User: What chemical problem does a binder face on this helix-turn-helix transcriptional regulator from Comamonadaceae?

Expert: The site is largely helical, with leucine, isoleucine and valine side chains lying beside charged groups. A binder has to cover the greasy surface without burying those charges unpartnered.

User: The target sequence is: MTPQQQKRIAKAVGALIARARAQTQMTQEDVAEALEVGAETVSRIERGMVPPTLARLFEFAELFGCRVDELLLEASNRSADQAAAIASQLAELNPDDRAMVANIVNQMATHLRAKKLQTKRQH
The starting design, a helical minibinder, is: SSEVERDLRRKFRAVVSARSKEEVVARGMELLDAMLEQQPDLKDISEARAFLRKLNEDEEAEDEEDEEQPLIIFIFFLAFLVRRLLDELRNAQQ

Here is the predicted structure of the unmutated complex.
Amino acid sequence: MTPQQQKRIAKAVGALIARARAQTQMTQEDVAEALEVGAETVSRIERGMVPPTLARLFEFAELFGCRVDELLLEASNRSADQAAAIASQLAELNPDDRAMVANIVNQMATHLRAKKLQTKRQH
Amino acid sequence: SSEVERDLRRKFRAVVSARSKEEVVARGMELLDAMLEQQPDLKDISEARAFLRKLNEDEEAEDEEDEEQPLIIFIFFLAFLVRRLLDELRNAQQ
């Protein structure tokens, strides 16, 4: 594994931690206080400048009310992760096929938006 | 969609819960084998296997922090492989 791959991984994990923190409505300072570290340490981990230790990950997960495996396997923002996955798949297609897929996605999104006309769902 | 995904998540949880380098390697191999059954030609799995062999051969690490850094990076790499595979399995459901 190259140093650049390790850096990308550390950044991605840091982003997952930042999103989990934001979902609990905690500041970096709140987390730093709870873990008895400097706020700079939390900021560096979230920016991917240094990977957390496994022990630190367990502390983050406990603070956020989840397990470490849930933290690492969950896309922090589901729509952003879905968009990245779609973009990766589109990059493997030729331009004509890519345009066809984009049209299908647009039609599906339009259809689903139209279904949200009611204020409440029955059942 | 459900049984394969639950199995992969369970195996990854076992890797994260490992209490020794030997357990990380053994459980990591089990996870990689399960992923290979789903995508036999995935190049990233071959790289992960090579990394595990190198990690296992480097038992001469002197500092516990030195041993943990390669292990944690490997666990993060496994997480990204599992997430990618789960995304592909969900897409194939369509």
How do they meet?

Expert: Binder helix 1 lies against target V68, D69, L72 and L73, while helix 4 reaches target I9, V13, P52 and their neighbours. All structures and outcomes here come from comparing computed models, not from measurement. Each step alters the template, meaning the best design so far.

User: Good or bad for predicted binding: R13Q with R83L?

Expert: Very bad, so the starting design remains the template. Binder R13, in helix 1, forms a salt bridge with target D69, and R83, in helix 4, rests against target L73. The variant has no reliable bound pose. Glutamine cannot keep the charge pairing, which may matter, but either substitution could be responsible.

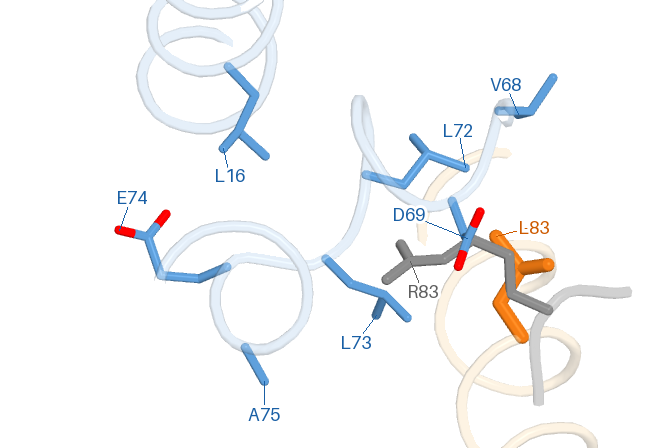
R83L near target L16, L73 and E74, with the old side chain gray, the new one orange and target residues blue. Dashes in these pictures mark polar contacts in a single prediction; the description keeps to bonds found in a majority of the models.

User: True or false: the I72T variant would outperform the template in binding the target.

Expert: True, it is predicted to, and I72T is carried forward. In binder helix 4, isoleucine touches target T53, whereas threonine touches target L54. A smaller, partly polar side chain may sit more comfortably where this target loop enters a helix, although no new hydrogen bond appears at this step.

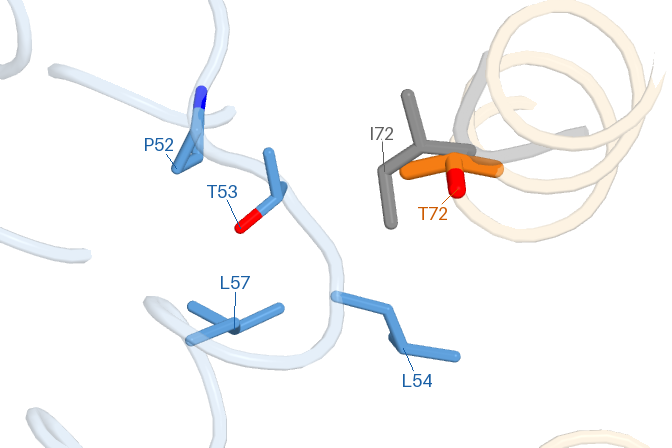
I72T beside target P52, T53, L54 and L57.

User: Is complex formation favoured or disfavoured by V16M with T72D?

Expert: Disfavoured, in the prediction, so neither is kept. In binder helix 1, V16 contacts target V68 and D69, while methionine trades D69 for F58. Binder D72 stays against target L54 and gains a hydrogen bond to its backbone. Placing a charge beside leucine may cost more than that bond repays, or methionine may fit poorly; the pair leaves this open.

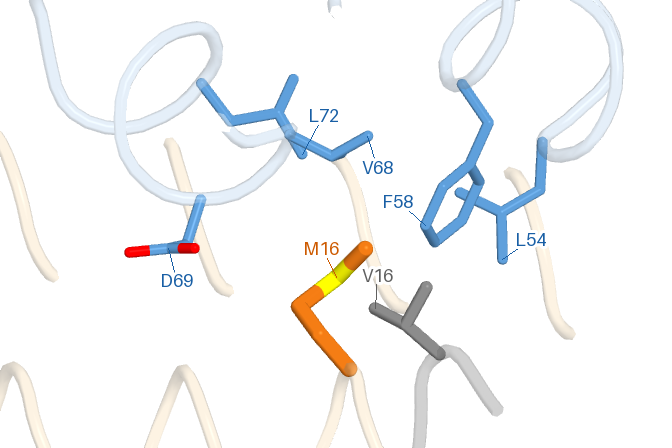
V16M with target F58, V68 and D69.

User: How would you characterise the impact of I73W on the bound state?

Expert: The modelled bound state is stabilised, and W73 joins the template. Isoleucine at this helix 4 position reaches only target M1. Tryptophan keeps that contact and spreads across target Q6, I9 and P51, so its broad ring probably covers surface that the smaller side chain leaves exposed.

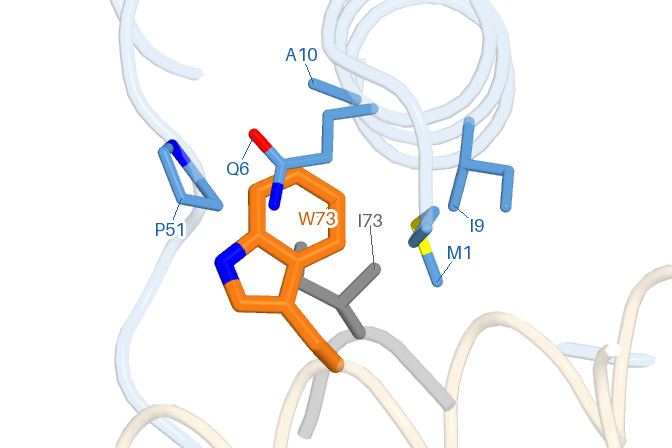
I73W among target M1, Q6, I9 and P51.

User: Is F12P good or bad for binding?

Expert: It is predicted to be very bad and is dropped. Binder F12 lies against target D69, L72 and L73; with proline, the model finds no convincing arrangement for the complex. Proline removes the aromatic ring and also lacks the backbone NH that helix 1 needs, so both packing and fold could suffer.

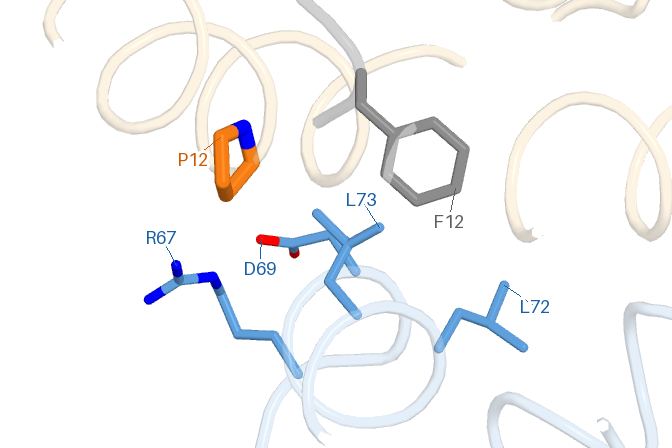
F12P, overlaid on the earlier design's pose, near target D69, L72 and L73.

User: True or false: N56A with F80M would bind better than the template.

Expert: True, by the prediction, and both are retained. In this template, binder F80 in helix 4 merely grazes target R8, whereas methionine settles against target I9 and A12. Binder position 56, in helix 3, has no consistent target contact either way. A flexible chain fitting the nonpolar patch is a plausible explanation, but alanine could also help by steadying its helix.

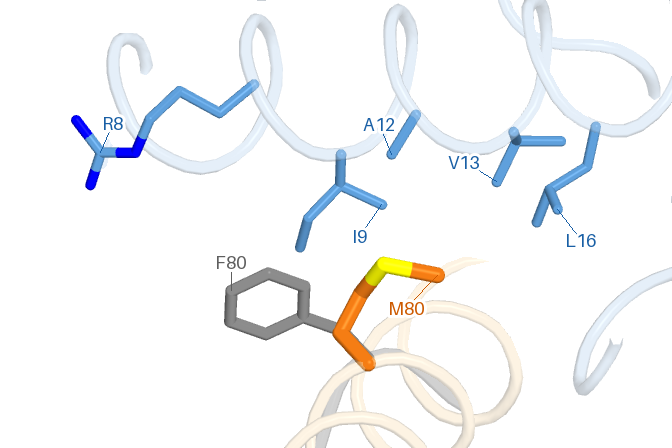
F80M beside target R8, I9 and A12.

User: Does F12Y favour or disfavour complex formation?

Expert: It strongly disfavours it in the model, so F12 stays. Tyrosine still meets target L72 and L73 but loses D69. Elsewhere, binder R9 gains target A75 and binder R83 loses target L16. Since the only addition is a hydroxyl, I infer that this spot tolerates little extra length or polarity.

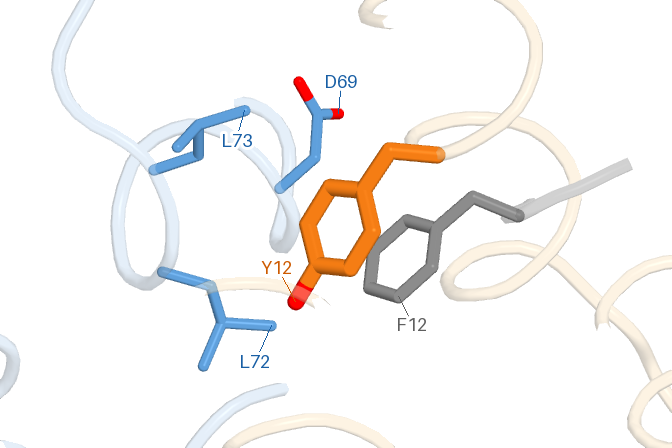
F12Y against target D69, L72 and L73.

User: What happens to the bound state with R9K, F12V, E47I and F76I together?

Expert: It is predicted to be greatly destabilised, and the set is discarded. Binder K9 touches target L73, as arginine does, but V12 loses target D69 and L72. In helix 3, binder I47 replaces a hydrogen bond to target Q5 with simple contact. In helix 4, binder I76 keeps target I9, V13 and L57 but loses P52 and L72. Shrinking both phenylalanines probably leaves gaps, though no single substitution can be blamed.

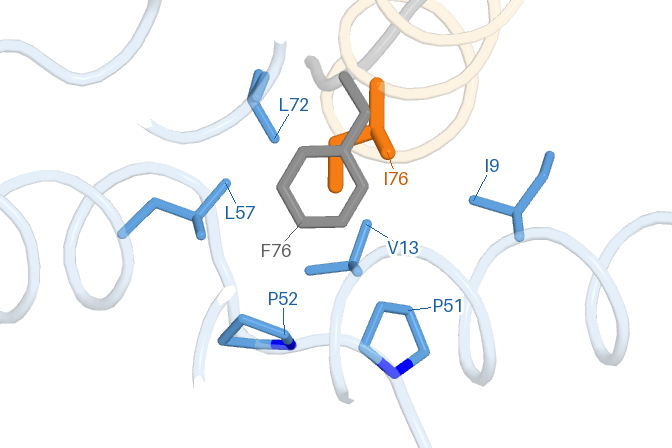
F76I among target I9, V13, P52, L57 and L72.

User: Good or bad for binding: R13W, V16L, R83H and R90V?

Expert: Very bad, as computed, and none is kept. In the template, binder R13 contacts target R67 and D69, V16 meets target F58, V68 and D69, and R90 only brushes target A75 and N77. Binder R83 lies along target L16 and L73 and hydrogen-bonds to the backbone of E74, a reach histidine would struggle to match. The variant yields no trustworthy pose, so the cause remains uncertain.

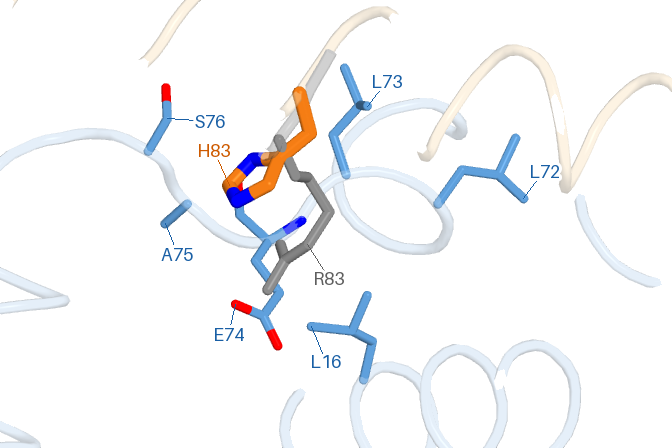
R83H near target L16, L73 and E74.

User: True or false: a variant with I75F, F76N, F77I and R90M would outperform the template.

Expert: False, it is predicted to bind far worse, and the template stands. All these positions are in binder helix 4. I75 and R90 make only glancing contacts, F77 touches target M1, and F76 nestles among target I9, V13, P52, L57 and L72. No dependable pose emerges afterwards. A polar asparagine in that greasy pocket is a likely culprit, but it is not tested alone.

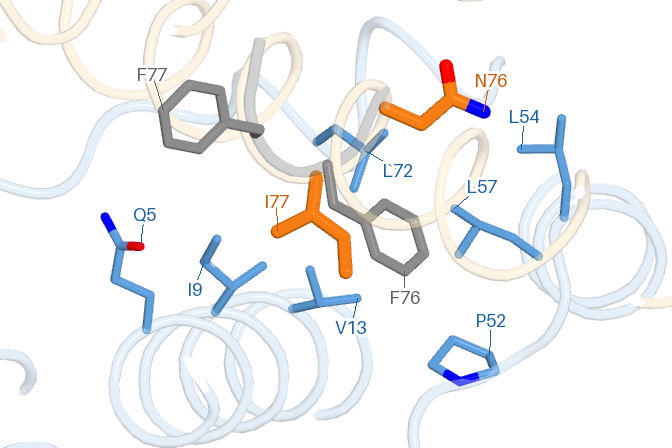
F76N and F77I, overlaid on the earlier design's pose, near target I9, V13, P52 and L57.

User: Is complex formation favoured or disfavoured by R90F?

Expert: The prediction disfavours it, so R90 stays. Near the end of binder helix 4, arginine skims target A75 and N77, while phenylalanine skims target R78. Binder E5 gains a salt bridge with target R78, but binder E47, F51 and W73 lose their contacts with target Q5, M1 and I9, respectively. The binder seems to shift, giving up more than it gains.

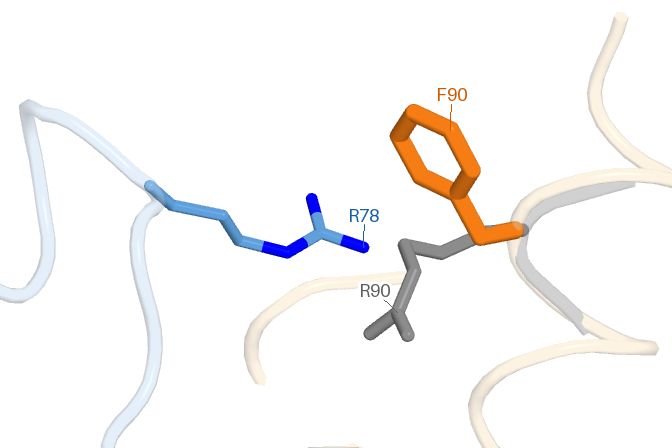
R90F near target R78, with the old binder overlaid on the new pose.

User: How does R9K by itself affect the bound state?

Expert: The modelled bound state is essentially unaltered, and the template keeps R9. Both side chains rest against target L73 from helix 1. Each offers a long aliphatic stem and a positive tip, which probably makes them interchangeable here.

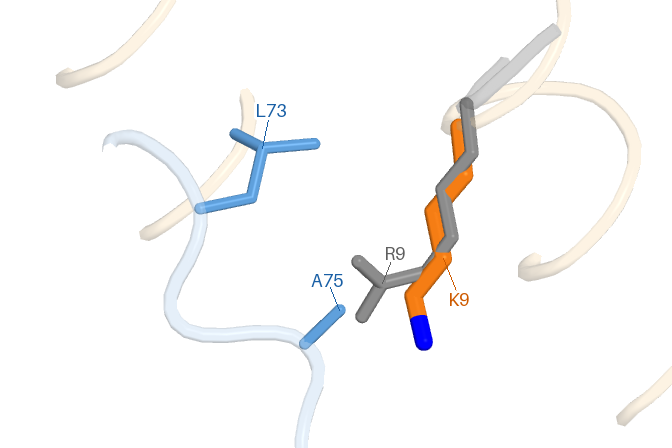
R9K beside target L73 and A75.

User: Are F12L, E47Q, W73I and R83Y together good or bad for binding?

Expert: Very bad in the prediction, so all are set aside. They alter binder F12 on target L72 and L73, E47 bonded to target Q5, W73 across target M1, Q6, I9 and P51, and R83 along target L16 and L73. The variant cannot be placed reliably. W73I reverses an earlier gain, but how the loss divides among the substitutions is unknown.

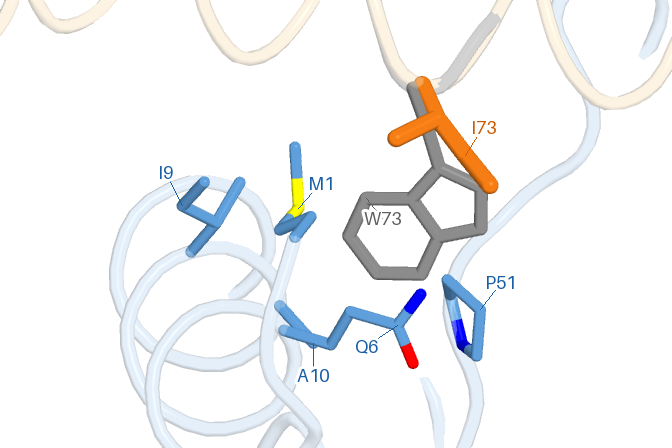
W73I, overlaid on the earlier design's pose, with target M1, Q6, I9 and P51.

User: True or false: E30V would improve on the template's binding.

Expert: False, the two are predicted to roughly tie, and E30 remains. This position in binder helix 2 makes no lasting target contact as glutamate or valine, which probably explains why losing the charge matters so little.

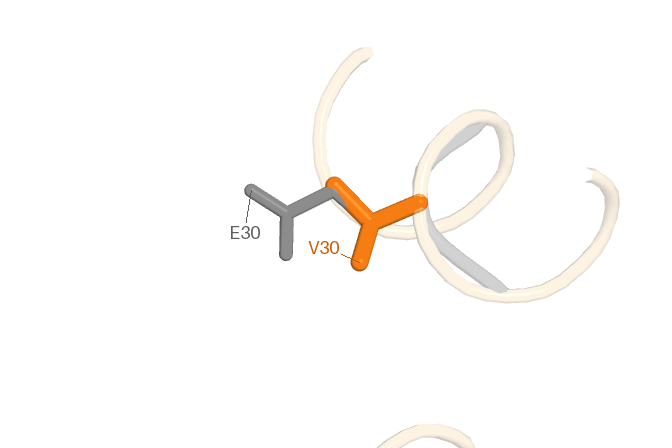
E30V, with the old binder overlaid on the new pose and no target residue close enough to draw.

User: Do R9K, E47D, F51Y and F76M favour or disfavour complex formation?

Expert: They favour it, according to the model, and all enter the template. Binder K9 keeps target L73 and adds a salt bridge to E74. Binder D47 preserves the hydrogen bond to target Q5 and also rests against it, while Y51, in helix 3, touches target M1 as phenylalanine does. Binder M76 retains only target V13 and P52, yet binder T72 gains target T53 and a hydrogen bond to the L54 backbone. Flexible methionine may let helix 4 settle differently, but the credit belongs to the set, especially as R9K alone is neutral.

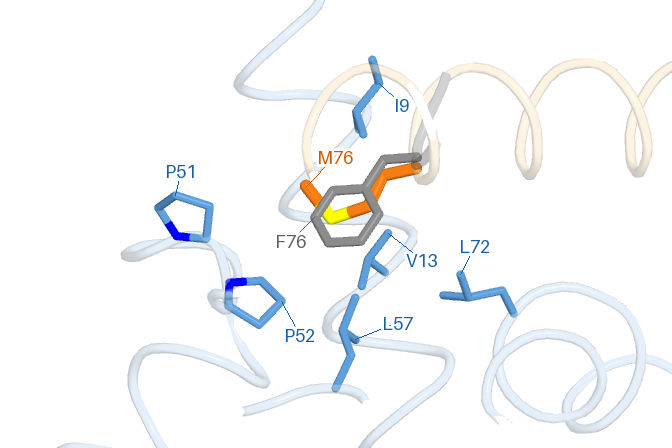
F76M among target I9, V13, P52 and L57.

User: How would you characterise the impact of F12M, R13K, D44Y and R83I on the bound state?

Expert: It is predicted to be severely destabilised, and the template is unchanged. Binder F12 and R13 both contact target D69, the loop residue D44 hydrogen-bonds to target Q5, and R83 bonds to the backbone of target L73. No credible pose remains. Isoleucine cannot supply that backbone bond and methionine lacks the ring, but their separate effects are unresolved.

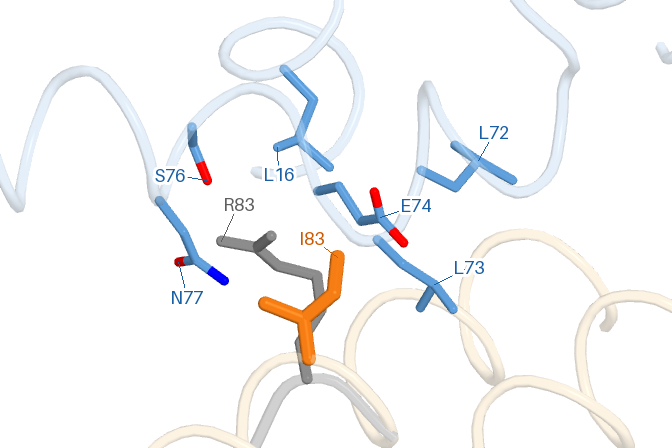
R83I, overlaid on the earlier design's pose, near target L16, L73 and E74.

User: Which design comes out best overall?

Expert: The one carrying R9K, E47D, F51Y, N56A, I72T, I73W, F76M and F80M. It is predicted to bind far better than the start, with a confidently modelled interface.

Its sequence is: SSEVERDLKRKFRAVVSARSKEEVVARGMELLDAMLEQQPDLKDISDARAYLRKLAEDEEAEDEEDEEQPLTWFIMFLAMLVRRLLDELRNAQQ

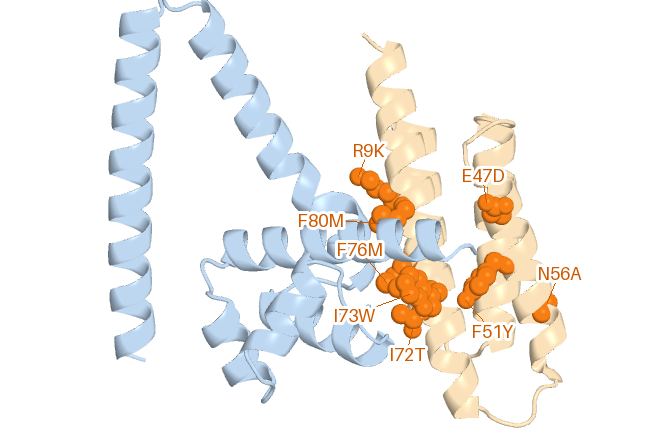
The final complex, with the target pale blue, the binder pale orange and side chains that differ from the start as orange spheres.

User: So what does this target want from a binder?

Expert: The predictions favour phenylalanine at binder position 12 against target L72 and L73, a broad tryptophan at 73 over target I9 and P51, and a small threonine at 72 beside target L54. Single substitutions support each of these.

With less certainty, they favour flexible nonpolar chains at binder 76 and 80, a positive residue at 9 near target E74, and hydrogen-bonding acids at 44 and 47 facing target Q5. Binder R13 and R83 look worth keeping, though they only ever change alongside other residues.

They argue against proline or tyrosine at binder 12 and phenylalanine at 90, and more tentatively against a charge at 72 or a polar side chain at 76.